# Fitting a nanobody to a charged helical face

A surface that mixes exposed hydrocarbon with charge poses an awkward problem: a binder has to cover the greasy parts without burying charged groups unpaired. This site on a bacterial plasmid stabilization protein is such a surface, mostly helical, with leucines and valines among acids and arginines. All structures and binding effects described here were predicted by a model, not measured at the bench.

Target sequence: MSPRQIDVHPEAVAEARAAAQWYRERSALATDAFLAELDRAVERITENPEMYPRYVRGTRRYLLQRFPFYLVYREVSGKLEVVAIAHGRRKPGYWKRRIA

Starting nanobody: QVQLVESGGGLVQAGGSLRLSCAASERIDSSKIVGWFRQAPGKEREFVAAIIRRIGLTDYADSVKGRFTISRDNNKNTISLQMNSLKPEDTAVYYCAASHRPNSDYRASTYDHWGQGTQVTVSS

In silico complex, binder last:
């Protein structure tokens, strides 16, 4: 199968940047592990977009193993989009306006 | 074999702008981080900017924050460095580099692939 195209919503990128900065101020090892898990998550979603549990509003979510974050993503018109990179303590669905 | 090719260098007046591009072979499309380094005469190679290709996360050296922007092309085969408000101290050879693993300290020694460099000269 050819690799699918995936986009990351600008607000999701901002969420990842904030989290990475928070870890960077505290531990280089944690930052490297966090970035590696994020990159692996996007890779796995792209390879098998239907493998992970359905979520709300036609999305699916991928939970990171070692960090309290999950990726919310969807497929629209054959294109994958990461809508949020959400901390587990955030209000569920706070990202809903990104998919209006 | 893996190749990185820089373009866009040149001579520019202080306060001016240049846009560098880095083209990569398909074999490094899975690179985790692409970055720009620079080396002025008599100095060590220093980090300028980096982007994690899959998620688009960016980071910058303090000396260039607010003036330089790293981005990926819509075709995702090139990484660009937009350099605005250039200063004479930005004069250097600029190198594109790639690493197959995320790295929070951006040390040159952790990058696996390097371009040949492109000269940027900023005149007073």

Numbering is sequential along each chain, not an antibody scheme. Substitutions always refer to the binder, and each variant was built on and compared with the baseline, the best design up to that point.

At the start, binder I52, I55 and P102 covered a nonpolar strip comprising target L35, A36, L38 and V42. Binder K32 formed a salt bridge with target D39, and binder R54 with target D39 and E43. Binder L57 lay against target R17, binder D59 paired with target R24, and binder S104 hydrogen-bonded to target D32.

## The CDR2 tip and neighbouring CDR1

With I55F+G56S+Y106N, computed binding went down, and the model could not place the nanobody reliably. Binder I55 had rested on target L38 and V42, while G56 and Y106 only grazed the target. A rigid ring may have fitted worse than isoleucine, though any of the substitutions could have been responsible.

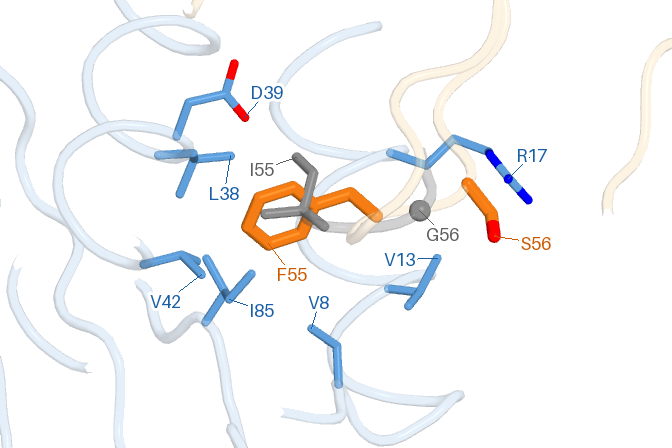
I55F and G56S near target V13, L38 and V42, with old side chains in gray, new ones in orange and target residues in blue. Each close-up shows one of several predicted models, with close polar atoms joined by dashes; a bond that most other predictions lack is treated as absent in the text.

R54Q+N103T+Y106Q left computed binding about level. Binder Q54 kept contact with target V42 but gave up arginine's salt bridges to D39 and E43, and binder I55 left V42. Meanwhile, binder T103 settled against target D32 and P102 reached target D39. Either those bridges were dispensable here or the new packing compensated.

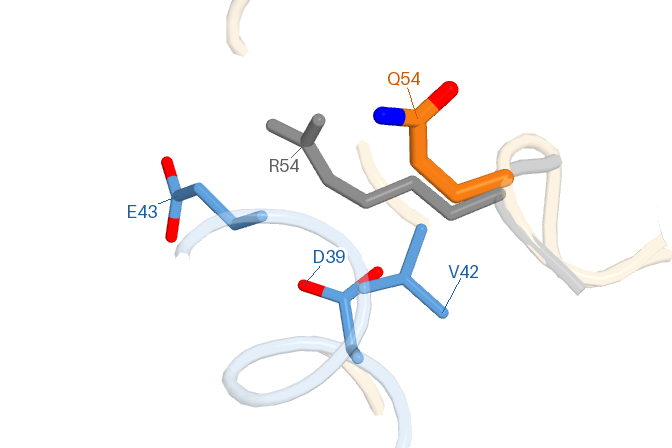
R54Q beside target D39, V42 and E43.

I33Q sent computed binding up sharply and became the baseline. Neither side chain had a steady target contact. Elsewhere, binder T58 gained a hydrogen bond to target R17 and I55 lost contact with target V42, so the substitution may have acted indirectly, by resettling CDR2.

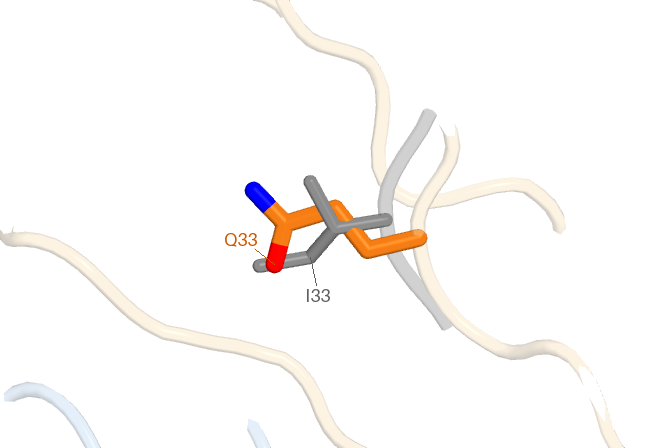
I33Q, with no target residue close enough to draw.

Computed binding went far down with R54L+I55V+G56Y, which had no dependable docking position. The variant removed binder R54's charge pairing, shortened I55 where it met target L38 and D39, and put a large ring beside target V13. The individual costs could not be separated.

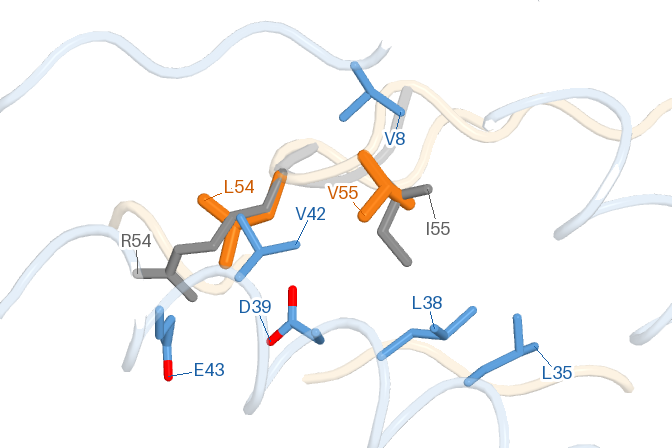
R54L and I55V near target L38, D39, V42 and E43.

## The loops around target D32 and D39

N103T alone made no appreciable difference to computed binding. Asparagine had skimmed target D32, and threonine skimmed D32 and L35, as might be expected of a peripheral position.

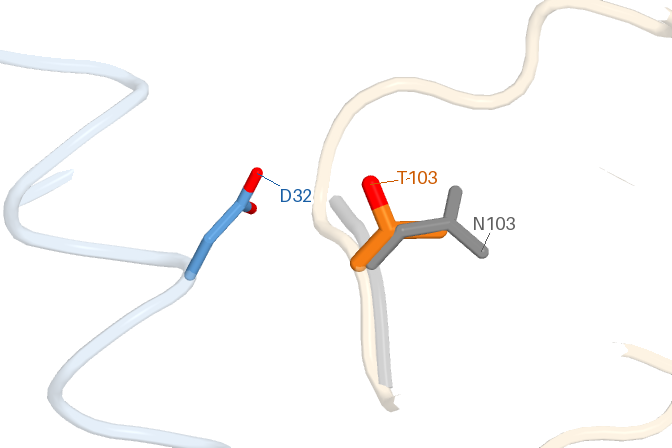
N103T beside target D32.

For K32R+T110N, computed binding went up, and both substitutions were carried forward. Binder R32 kept lysine's salt bridge to target D39 and also packed against it, while position 110 made no lasting contact before or after. Arginine's broad, flat guanidinium suits a carboxylate and was the likelier contributor, although it was not tested alone.

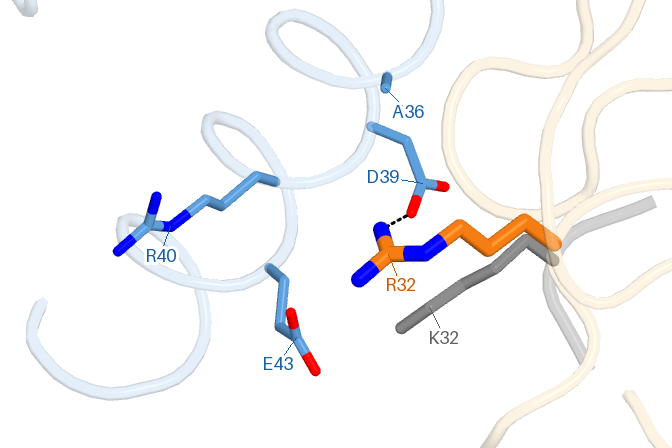
K32R near target A36, D39, R40 and E43.

G56T+S104I drove computed binding down steeply. Binder S104 had hydrogen-bonded to target D32 through both backbone and side chain. Isoleucine lay against target R24 and T31 but lost that bonding, plausibly a poor exchange beside an acid. Binder T56 only brushed target V8 and V13, yet replacing a flexible glycine could also have strained CDR2.

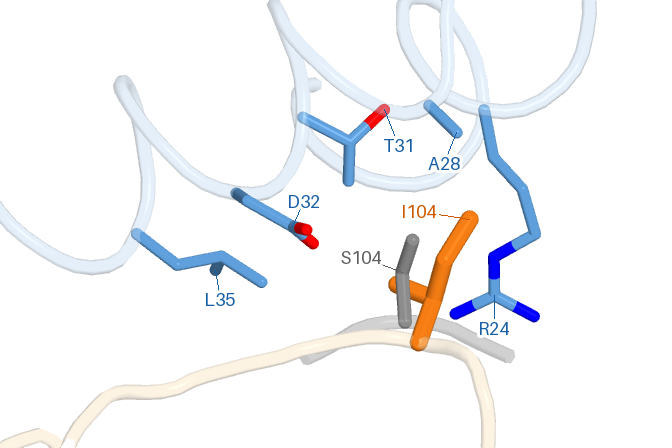
S104I among target R24, T31, D32 and L35.

I55R+P102N also took computed binding a long way down, leaving the binding position uncertain. Binder I55 had covered target L38 and D39, and P102 had covered target L35 and A36. Polar replacements probably suited this strip badly, even with an acid nearby for arginine.

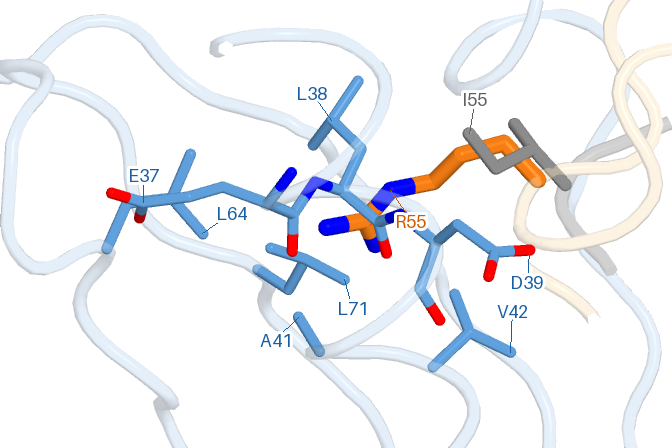
I55R, laid onto the baseline's pose, near target L38, D39 and V42.

Computed binding held roughly steady with S99G+N103T+A108P. Binder T103 now hydrogen-bonded to target D32, while positions 99 and 108 stayed out of regular contact. An extra hydrogen bond need not pay, since exposed polar groups already bond with water.

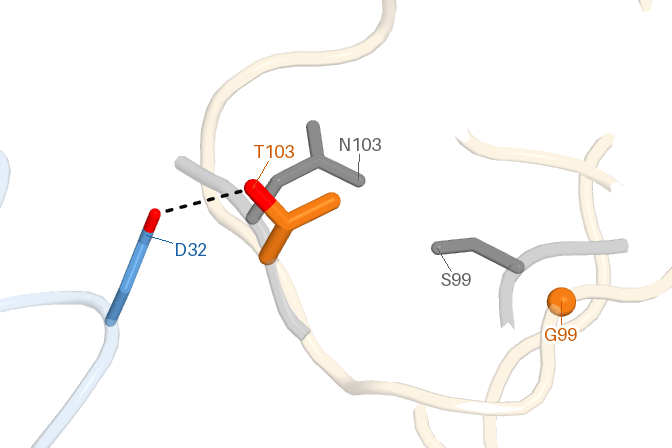
N103T and S99G, shown with target D32.

## The central strip and its flanks

R32Y+R54H+I55L brought computed binding down heavily. Binder Y32 made no steady contact, H54 kept only target V42, and L55 lay against target V8 and L38. The nanobody shifted: its R53 paired with target E43, but P102 left target L35 and A36, and K65 approached the like-charged target R24. Removing both arginines that held target D39 may have let it slide.

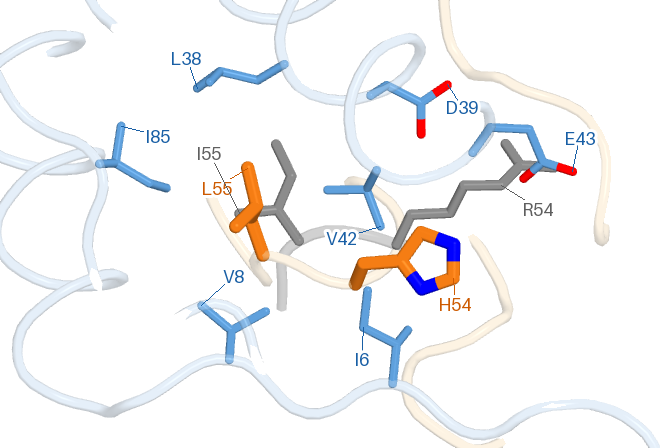
I55L and R54H near target V8, L38, D39, V42 and E43.

After D112E, computed binding was essentially unchanged. The substitution lengthened the side chain while keeping its charge, and neither acid engaged the target consistently.

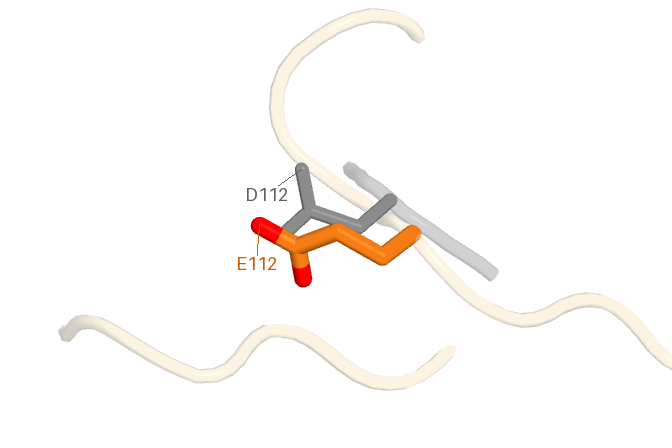
D112E, with no target residue within drawing range.

A large fall in computed binding followed I52L+R54F+S104A. Binder L52 still covered target L35, and F54 kept arginine's packing without its salt bridges. Binder A104 retained the backbone hydrogen bond to target D32 but lacked serine's hydroxyl. Binder R32 and I55 also let go of target D39, so much of the packing survived while the acids lost polar partners, a plausible cause of the fall.

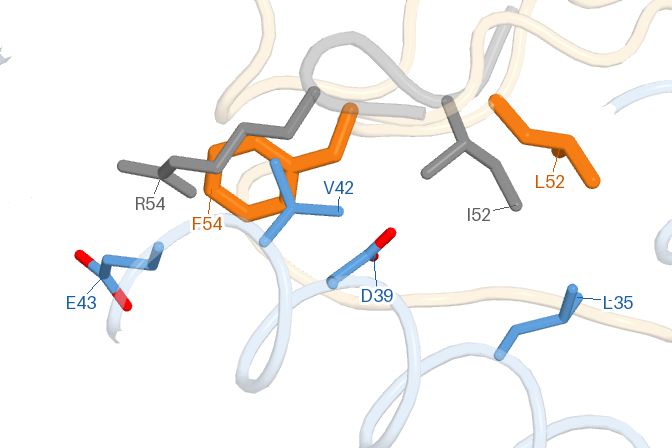
R54F and I52L beside target L35, D39, V42 and E43.

I55P by itself pushed computed binding far down, with no trustworthy placement. Proline offers less reach than the isoleucine that had met target L38 and D39, and it restricts the backbone. Either effect could explain the sensitivity of this position.

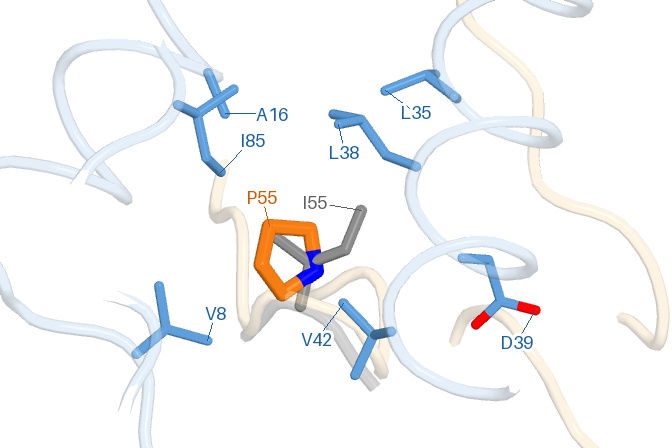
I55P near target L35, L38, D39 and V42.

## The edge at target R17

Computed binding dropped steeply for L57G+T58R, and the model found no convincing arrangement. Binder L57 had leaned on target R17, whose long stem offers a nonpolar surface, and T58 had hydrogen-bonded to it. Glycine removed the packing side chain, while the new arginine may have been repelled.

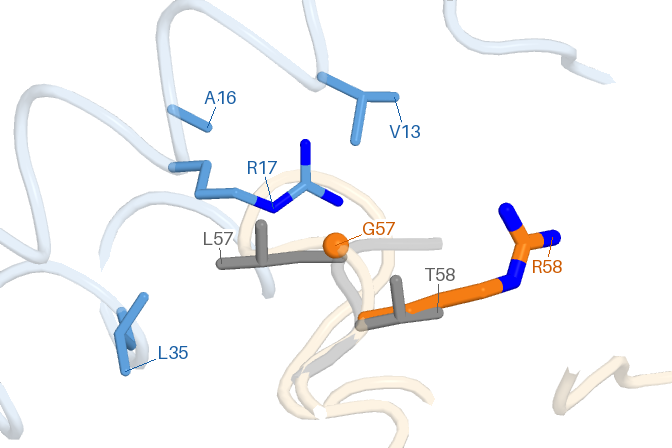
L57G and T58R, overlaid on the baseline's pose, near target A16 and R17.

With I55F+L57E+N103D, computed binding again went down greatly and docking was unreliable. Glutamate might have paired with target R17, but it replaced leucine's nonpolar contact. Binder D103 also put an acid where asparagine had grazed target D32, and phenylalanine again replaced I55, leaving several possible causes.

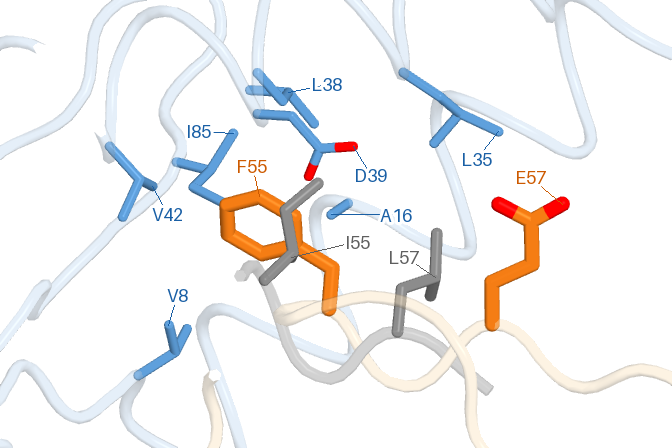
I55F and L57E near target A16, L35, L38 and V42.

## The loop periphery and the polar contacts

I28T+S99A+D112E raised computed binding and became the baseline. None of these positions touched the target steadily before or after, so their contacts did not explain the gain. D112E alone had been neutral, which pointed to the other substitutions or to the combination.

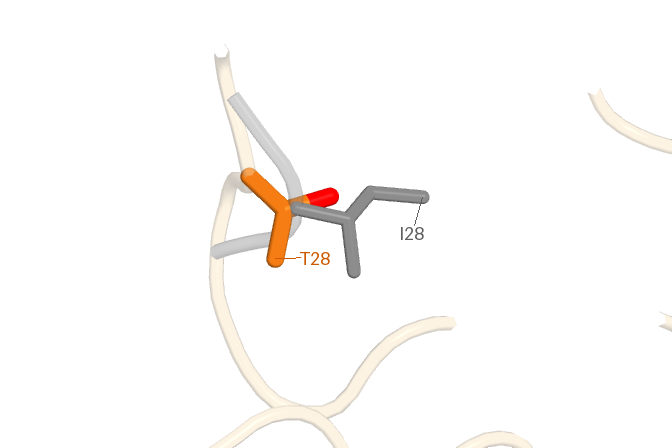
I28T, with no target residue near enough to show.

L57G+N103Q+S104N lowered computed binding drastically, and no reliable complex emerged. Binder L57's side chain was again removed from target R17, while larger amides replaced the residues facing target D32. Asparagine can hydrogen-bond, but may not have fitted where serine did.

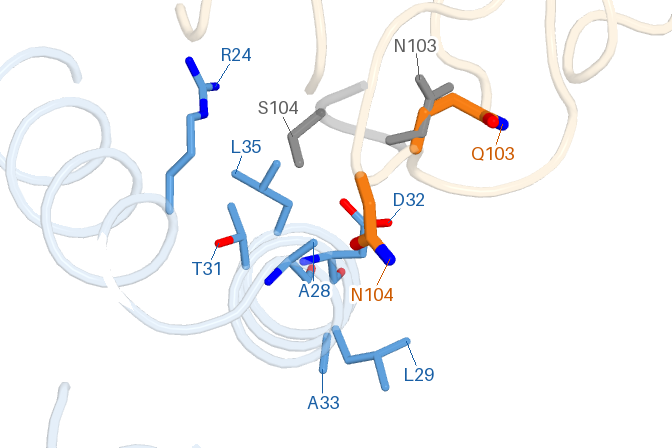
S104N and N103Q, laid onto the baseline's pose, near target T31, D32 and L35.

Under R32N+I55V, computed binding went down by a wide margin. In this baseline, binder R32 bridged target D39 and E43, despite lying near target R40. Asparagine kept packing and a hydrogen bond with D39, but no charge pairing. Binder V55 merely brushed target V8, V13, V42 and I85, whereas isoleucine had sat against L38 and D39. Both lost charge and lost reach probably mattered.

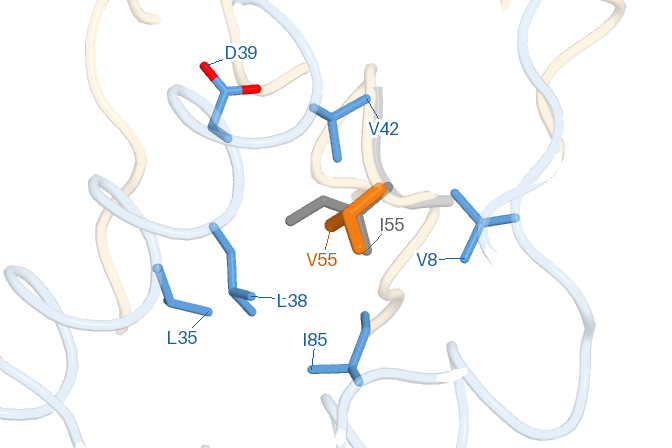
I55V near target V8, L38, D39, V42 and I85.

I52T+D59S+S104A produced a steep decline in computed binding. Binder T52 no longer covered target L35, S59 lost the salt bridge to target R24, and A104 again lacked the side-chain bond to target D32. Binder T58 also released target R17. New packing elsewhere, including binder L57 on target A16, apparently did not compensate.

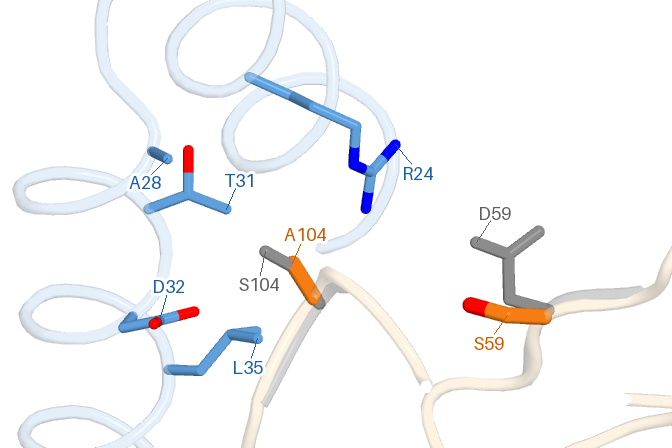
S104A and D59S near target R24, T31 and D32.

## The whole interface

The best design carried I28T+K32R+I33Q+S99A+T110N+D112E. Its computed binding was far above that of the starting nanobody, and its interface was predicted with confidence.

Final nanobody: QVQLVESGGGLVQAGGSLRLSCAASERTDSSRQVGWFRQAPGKEREFVAAIIRRIGLTDYADSVKGRFTISRDNNKNTISLQMNSLKPEDTAVYYCAAAHRPNSDYRASNYEHWGQGTQVTVSS

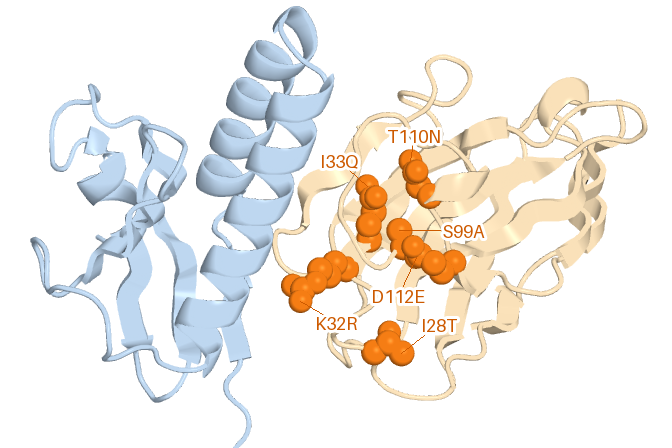
The final complex, with the target pale blue, the binder pale orange and the side chains that differ from the start as orange spheres.

The predictions favored a nonpolar centre with matched polar partners around it. Binder I52 and P102 covered target L35, I55 met target L38, and L57 lay along target R17. Around them, binder R32 and R54 paired with target D39 and E43, D59 with target R24, T58 with target R17, and the small hydroxyl-bearing S104 with target D32. Most of these preferences were inferred from combined substitutions, and glutamine was tolerated at binder position 54 in one combination.

The predictions argued against replacing binder I55, especially with proline, shrinking L57, removing the S104 hydroxyl, or leaving target D39 without a positive partner. They favored preserving those contacts, with arginine at binder position 32, and tuning residues outside the interface, where glutamine at binder position 33 gave the clearest computed gain.